The target is an SRPBCC domain-containing protein, and the sequence here may cover just one domain of it.

Target sequence: MTVISTTPDREKLEMTVVAEFDASVDQVWQVWEDPRKLEKWWGPPTWPATFTTFEFTEGGKAEYHMTGPEGEKAPGYWRFEAIEENRRIRLLDGFATEDGSPNDQMPNMVMEMTLDEAGGKTKMTTVTKFNSLEELEQLLEMGMDEGMTLAMGQIDDLL

Starting 64-residue minibinder: MRRFDSLLELIRAIRREVEEAAEEYGGVEPSERFAFQWFVVQRVMSLPDPTEDDVERLVRELLR

Predicted structure:
Amino acid sequence: MTVISTTPDREKLEMTVVAEFDASVDQVWQVWEDPRKLEKWWGPPTWPATFTTFEFTEGGKAEYHMTGPEGEKAPGYWRFEAIEENRRIRLLDGFATEDGSPNDQMPNMVMEMTLDEAGGKTKMTTVTKFNSLEELEQLLEMGMDEGMTLAMGQIDDLL
Amino acid sequence: MRRFDSLLELIRAIRREVEEAAEEYGGVEPSERFAFQWFVVQRVMSLPDPTEDDVERLVRELLR
């Protein structure tokens, strides 16, 4: 099992996913920096992600959608806030309207991924910070914890 | 029919309808739940005054 834990914390308004890979930091980094690899794990197999914009630099944006079996579209966006190569990404994560712009009626959150090398393995820690308890509850009720756990569990197949 | 007081109420209504429909049509796999929920929320929010009947109809149509 690649994902070690998925832990919401209602007092800190955070959710932490910890995963460990029998791979180098560089290999794990590439599944985030290469949108063709990112597409293979960010969404579930039946709702694959497509990244239509991917500006991997501080201040850059990503636009994507997940596509369901009948062509259903669930669009989202990222805004990169910090990128420290092979070590850390912080991004604004949100829901988009059909034209790719931020959907102001839906919550957004800040996700921070870090990589640490130990003993020939790579530990990936992803902390998502929510804006309020209400928004945390909304996203957990939508299944965000299950979705992130599944998504990160798919990374091992790319390494 | 009653409109939703919050986004959380809408999300919970969708989950209830999926659970109820699962005995007839099959449910939503855990792996798909987030994307399915987002799609349904998006469609319901585009309606001018959505009700629980709208959620029931949409969910059952998608799961059929």

The site on the target combines a helical stretch around Gln138, Glu141 and Met142, strand residues including Glu72 to Pro75 and Phe95, and loops carrying Thr46, Trp47 and Met106. The binder's first helix lies against the helical stretch, while its second reaches across the strands and loops. All structures and outcomes here are computed rather than measured, so every effect on binding is a prediction.

## Round 1: W38D

Binder Trp38, in helix 2, rests against target Ala74, Pro75, Phe95 and Met106 and hydrogen-bonds to the Pro75 backbone. Replacing it with aspartate is predicted to be tolerated, and the starting design remains the current lead. Asp38 keeps only Ala74 and Phe95, while binder Gln42 moves its hydrogen bond from the target's Lys73 backbone to Asn103. The indole apparently contributes less than its size suggests.

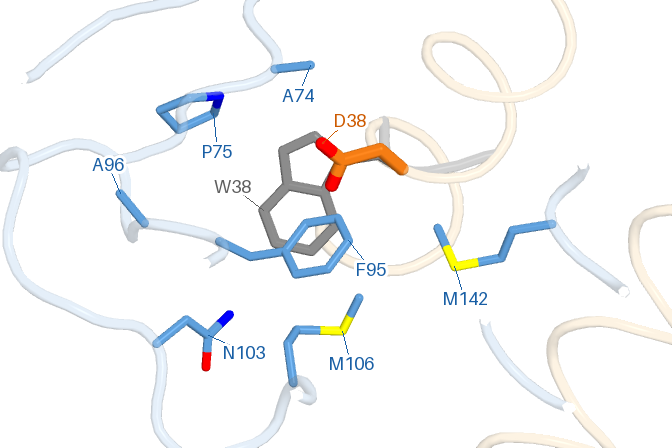
W38D, with the old side chain in gray, the new one in orange, and target residues including Ala74, Pro75 and Phe95 in blue. In every panel, a dashed line is a polar contact in that particular model; some don't hold up in repeat predictions, and the text doesn't count them.

## Round 2: L7F, F34V, L62N

Binder Leu7, in helix 1, contacts target Met106 and Gln138. Binder Phe34, in helix 2, sits among target Phe95, Leu139, Met142, Gly143 and Met144, and binder Leu62, in helix 3, grazes target Glu72. The triple mutant is predicted to bind more weakly and is dropped. The binder shifts, with Phe7 meeting target Phe95, Pro107 and Glu135, Val34 reaching only Gly143 and Glu146, and Asn62 staying marginal. Lost hydrophobic burial is a plausible cause, but no single mutation can be blamed.

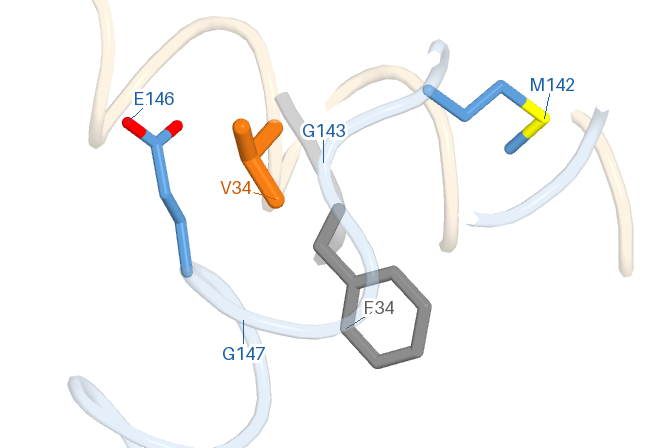
F34V near target Met142, Gly143 and Glu146, with the old binder laid onto the new pose.

## Round 3: E32V

Binder Glu32, early in helix 2, hydrogen-bonds to target Thr46 and lies against Thr46 and Trp47. Valine is predicted to be severely damaging and is not kept. It only brushes Thr46. A short, nonpolar side chain cannot accept the hydrogen bond, which probably helps secure this end of the helix.

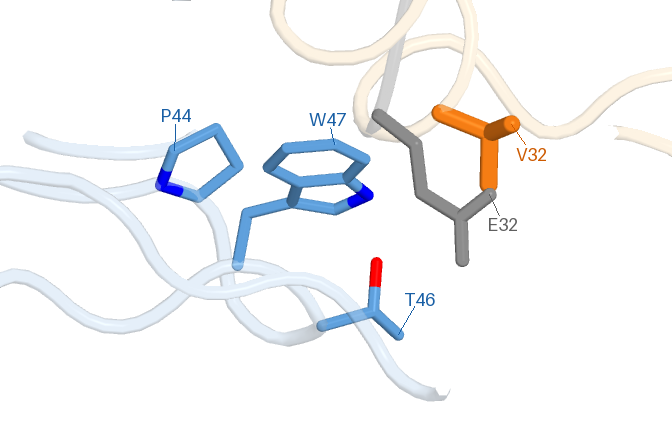
E32V beside target Pro44, Thr46 and Trp47.

## Round 4: F34A

This mutation removes the ring of binder Phe34 from its pocket among target Phe95, Leu139, Met142, Gly143 and Met144. The result is far inferior by the score, so phenylalanine stays. Ala34 touches only Gly143, and binder Arg15 loses its hydrogen bond to the target's Glu141 backbone. A methyl group likely leaves the hydrophobic pocket unfilled.

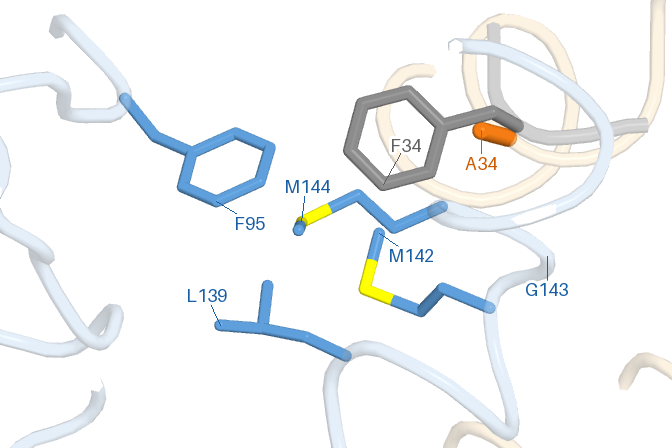
F34A among target Phe95, Leu139, Met142 and Met144.

## Round 5: W38K

Lysine replaces binder Trp38, which contacts target Ala74, Pro75, Phe95 and Met106. This design is predicted to bind more tightly and becomes the current lead. Lys38 retains Ala74 and Phe95 and hydrogen-bonds to target Tyr64. Binder Gln42 switches to target Asn103, as it does with W38D, so that switch alone is unlikely to explain the gain. Lysine may suit a partly polar pocket by offering a hydrocarbon stem and a flexible hydrogen-bond donor.

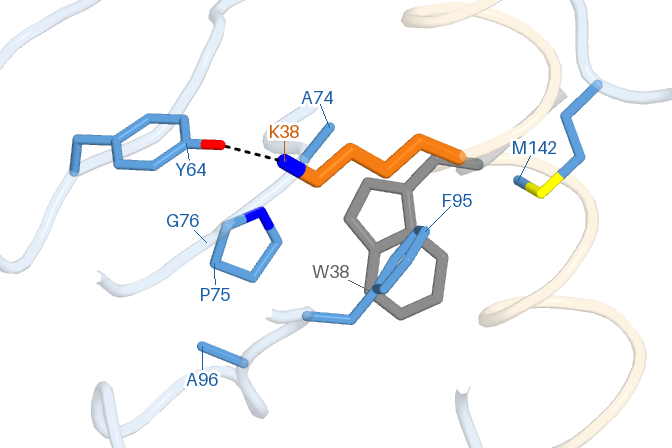
W38K with target Tyr64, Ala74, Pro75 and Phe95.

## Round 6: S31G

Binder Ser31, near the start of helix 2, leans on target Leu150. Glycine is predicted to be advantageous and joins W38K in the current lead. Gly31 makes only glancing contact with target Pro44, Glu146, Gly147 and Leu150. The contacts do not explain the gain, though relief of crowding is possible.

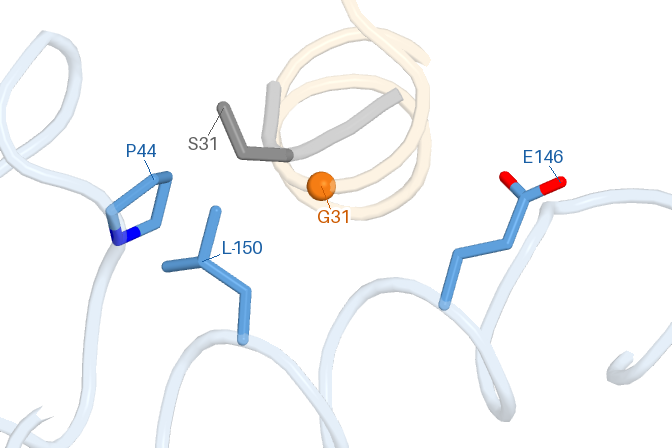
S31G near target Pro44, Glu146 and Leu150.

## Round 7: A35P

Binder Ala35, in helix 2, sits against target Pro44 and Trp47. Proline is predicted to be neutral, so alanine stays. Pro35 keeps both partners and adds target Met66, while binder Phe36 settles against Trp47. The extra packing may be offset by proline's cost within a helix.

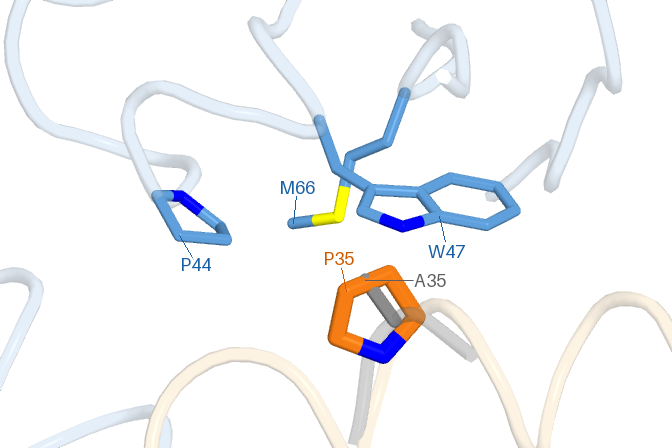
A35P beside target Pro44, Trp47 and Met66.

## Round 8: F39Y

Binder Phe39, in helix 2, contacts target Trp47, Glu72 and Lys73. The tyrosine variant is about level by the score and is not adopted. Its ring has the same partners, and binder Lys38 gains packing and a backbone hydrogen bond at target Pro75. The added hydroxyl seems to offer little.

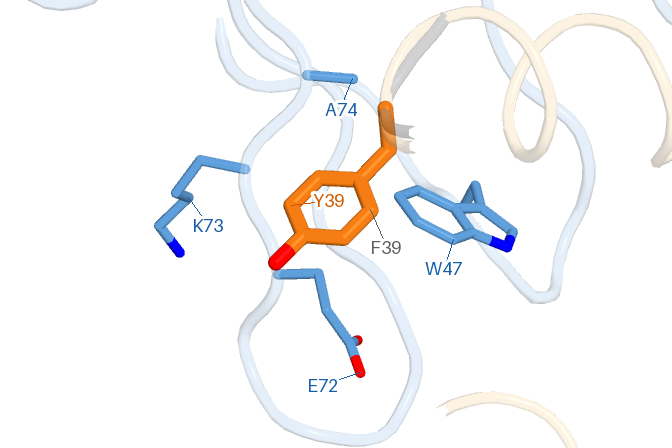
F39Y with target Trp47, Glu72 and Lys73.

## Round 9: M45L

Late in helix 2, binder Met45 lies against target Gln105 and Met106. Leucine is predicted to be tolerated, leaving the current lead unchanged. Leu45 keeps only Gln105, which suggests that reaching Met106 from here matters little.

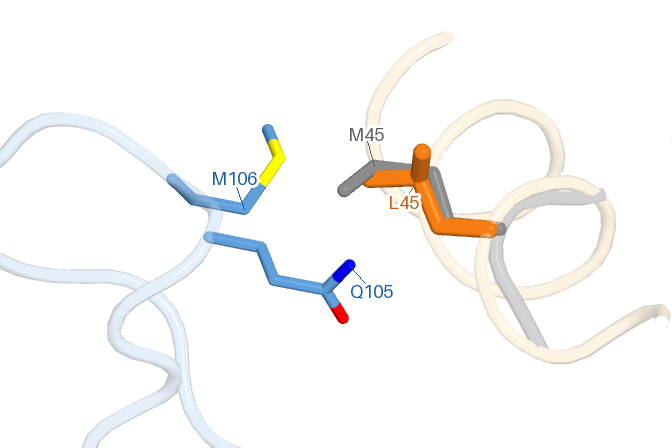
M45L next to target Gln105 and Met106.

## Round 10: R33W

Binder Arg33, in helix 2, forms a salt bridge with target Glu146. With tryptophan, the design is predicted to bind about as tightly, and the current lead stands. Trp33 skims target Met142, Gly143 and Glu146. Binder Arg12 also loses its salt bridge to target Glu141, and binder Lys38 trades target Tyr64 for the Pro75 backbone. Both salt bridges appear dispensable, perhaps because water competes for the charges.

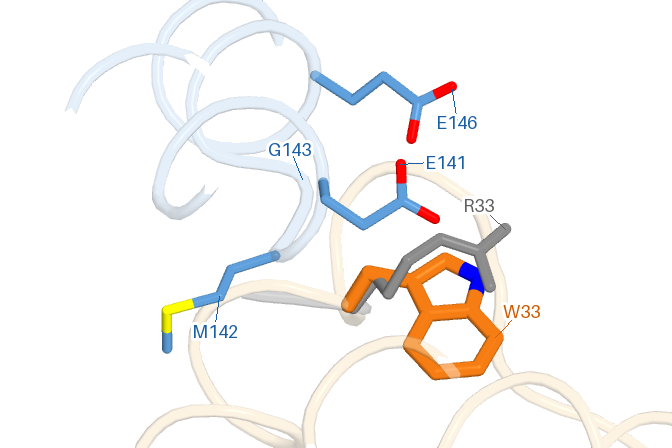
R33W near target Met142, Gly143 and Glu146.

## Round 11: E32D, A35P, F39Y

In the current lead, binder Glu32 touches target Pro44 and hydrogen-bonds to Thr46. Binder Ala35 meets target Pro44 and Trp47, and binder Phe39 meets Trp47, Glu72 and Lys73. The combination is predicted to be neutral and is set aside. Asp32 keeps the Thr46 bond and touches Trp47, Pro35 adds target Met66, and Tyr39 loses Lys73. Unlike valine, aspartate preserves a carboxylate, which may be why it is accommodated.

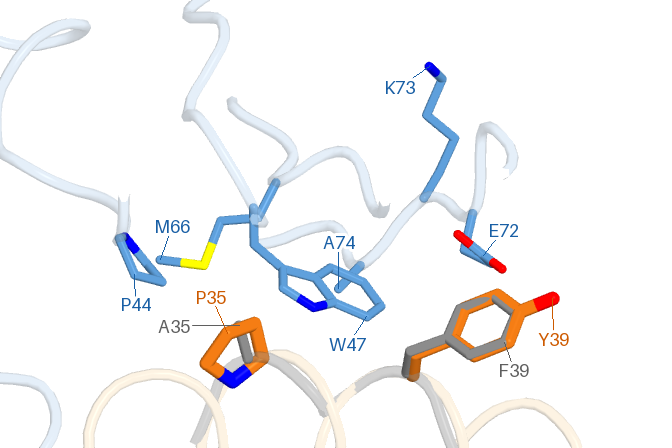
F39Y and A35P with target Pro44, Trp47, Met66 and Glu72.

## Round 12: L7Y

Binder Leu7 fits between target Met106 and Gln138. Tyrosine here is predicted to be strongly deleterious and is discarded. Tyr7 leaves both partners for target Gln105, hydrogen-bonding to its backbone. Binder Arg15 loses its packing and backbone hydrogen bond at target Glu141, and binder Met45 loses Met106. The ring is probably a poor fit for leucine's space, and the new bond does not appear to compensate.

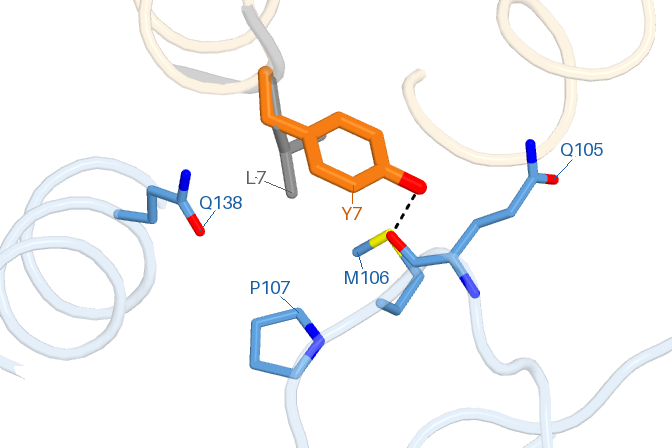
L7Y among target Gln105, Met106, Pro107 and Gln138.

## Round 13: E32D, R33L, F36I

Along helix 2, binder Glu32 touches target Pro44 and bonds to Thr46, binder Arg33 pairs with target Glu146, and binder Phe36 grazes target Trp47. Together the mutations are predicted to be beneficial, and all three enter the current lead.

Asp32 keeps the Thr46 bond, Leu33 rests on target Met142, and both Ile36 and binder Leu62 now lie against Trp47. Binder Lys38 exchanges target Tyr64 for the Pro75 backbone, and binder Arg12 loses its salt bridge to target Glu141. Better nonpolar coverage of Met142 and Trp47 is a likely reason for the gain, although the credit belongs to the set.

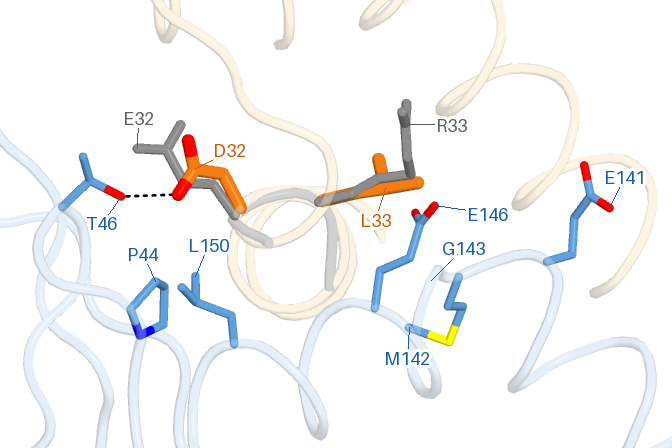
E32D and R33L with target Thr46, Met142 and Glu146.

## Round 14: Q37V

Binder Gln37, midway along helix 2, contacts target Met142. The valine variant is inferior by the score, so glutamine stays. Val37 still touches Met142, but binder Arg15 loses its salt bridge to target Glu141, and binder Phe34 and Ala35 lose target Leu139 and Pro44, respectively. Branching close to the backbone may disturb how the helix sits.

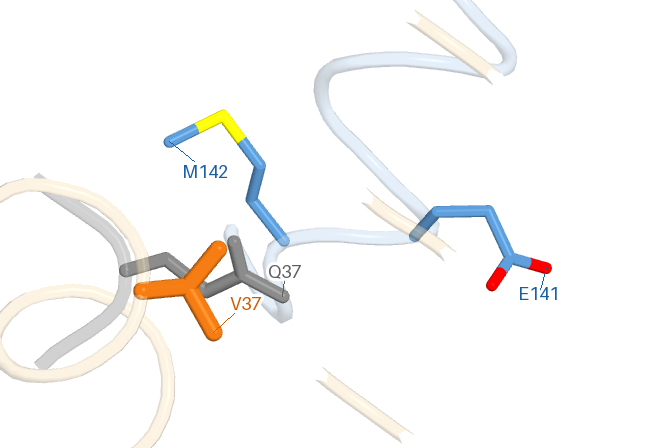
Q37V beside target Glu141 and Met142.

## Round 15: R12K, A35P, Q37S

Binder Arg12, in helix 1, touches target Glu141. Binder Ala35 meets target Pro44 and Trp47, and binder Gln37 meets target Met142. The set is predicted to be tolerated but is not carried forward. Each new residue keeps those partners and Pro35 adds target Met66, while binder Phe34 loses target Leu139. That loss also occurs with Q37V, so it is unlikely to explain valine's penalty alone.

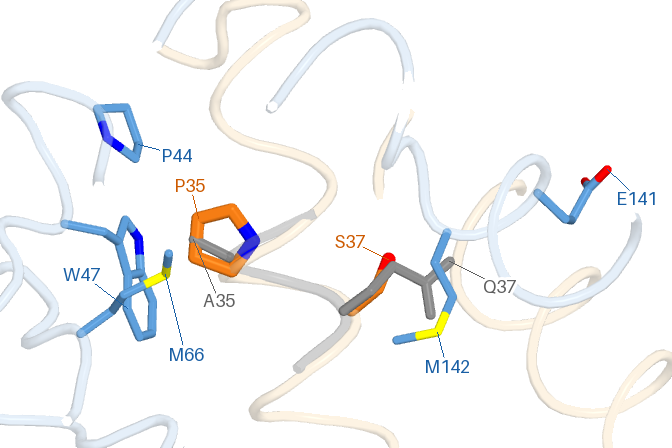
A35P and Q37S with target Pro44, Trp47, Met66 and Met142.

## Round 16: F39W

Binder Phe39 now contacts target Trp47 and Glu72. Tryptophan is predicted to be neutral, and phenylalanine stays. Trp39 keeps both and extends to target Lys73. As with tyrosine, a larger aromatic seems to add little to what the phenyl ring provides.

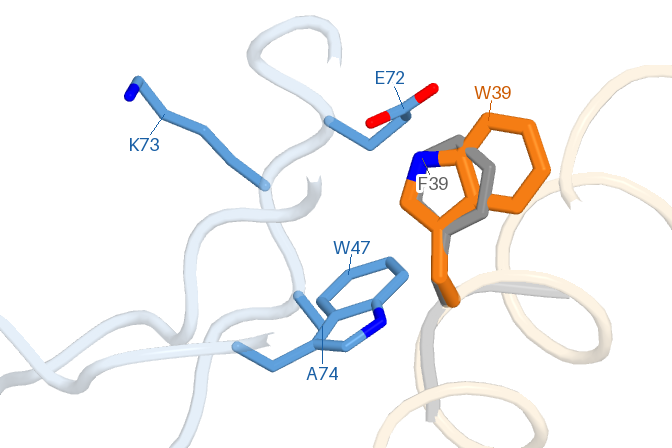
F39W against target Trp47, Glu72 and Lys73.

## Round 17: L7K, I11A, L62F

In helix 1, binder Leu7 contacts target Met106 and Gln138, and binder Ile11 contacts target Gln138, Glu141 and Met142. Binder Leu62 lies against target Trp47 and Glu72. This variant is predicted to bind much more weakly and is rejected. Lys7 keeps its partners and bonds to the target's Gln105 backbone, Ala11 retains only Glu141, and Phe62 adds target Pro69. A less hydrophobic face on helix 1 may be responsible, but the three effects cannot be separated.

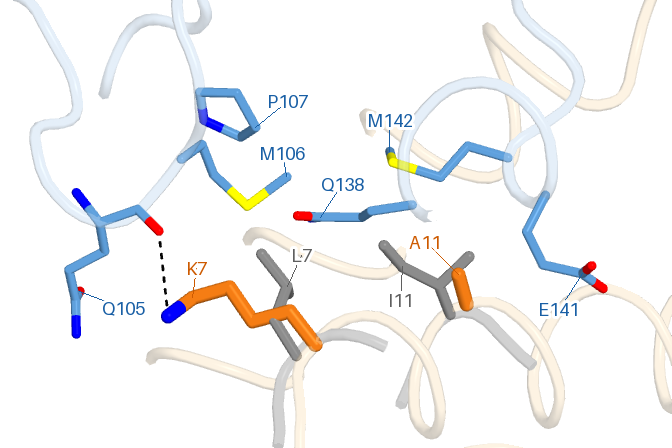
L7K and I11A with target Gln105, Met106, Gln138, Glu141 and Met142.

## The resulting design

The best design is the lead from round 13, carrying S31G, E32D, R33L, F36I and W38K. It is far superior to the start by the score, and its interface is predicted with confidence.

Final sequence: MRRFDSLLELIRAIRREVEEAAEEYGGVEPGDLFAIQKFVVQRVMSLPDPTEDDVERLVRELLR

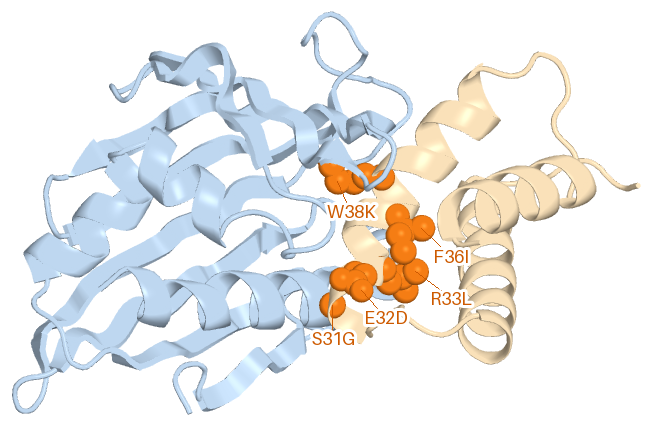
The final complex, with the target in pale blue, the binder in pale orange and side chains that differ from the start as orange spheres.

## What the predictions favor

The predictions favor a binder anchored by a large hydrophobic residue at position 34, a carboxylate at 32 and leucine at 7. Binder Phe34 fills the target pocket around Phe95 and Met142, aspartate or glutamate at 32 bonds to target Thr46, and Leu7 fits between target Met106 and Gln138. Binder Ile11 and Arg15 add contacts around target Glu141, though neither is tested alone.

Around these anchors, the models prefer glycine to serine at binder position 31, and lysine at 38, where it can bond to target Tyr64 or Pro75. Binder Leu33 and Ile36, favored as a set with Asp32, cover target Met142 and Trp47. There is latitude at binder positions 35 (alanine or proline), 39 (phenylalanine, tyrosine or tryptophan) and 45 (methionine or leucine).

The predictions argue against shrinking the binder's Phe34, placing valine at 32 or 37, or putting tyrosine at 7. They also disfavor the combination that charges position 7 and trims Ile11, suggesting that the nonpolar face of helix 1 is worth preserving.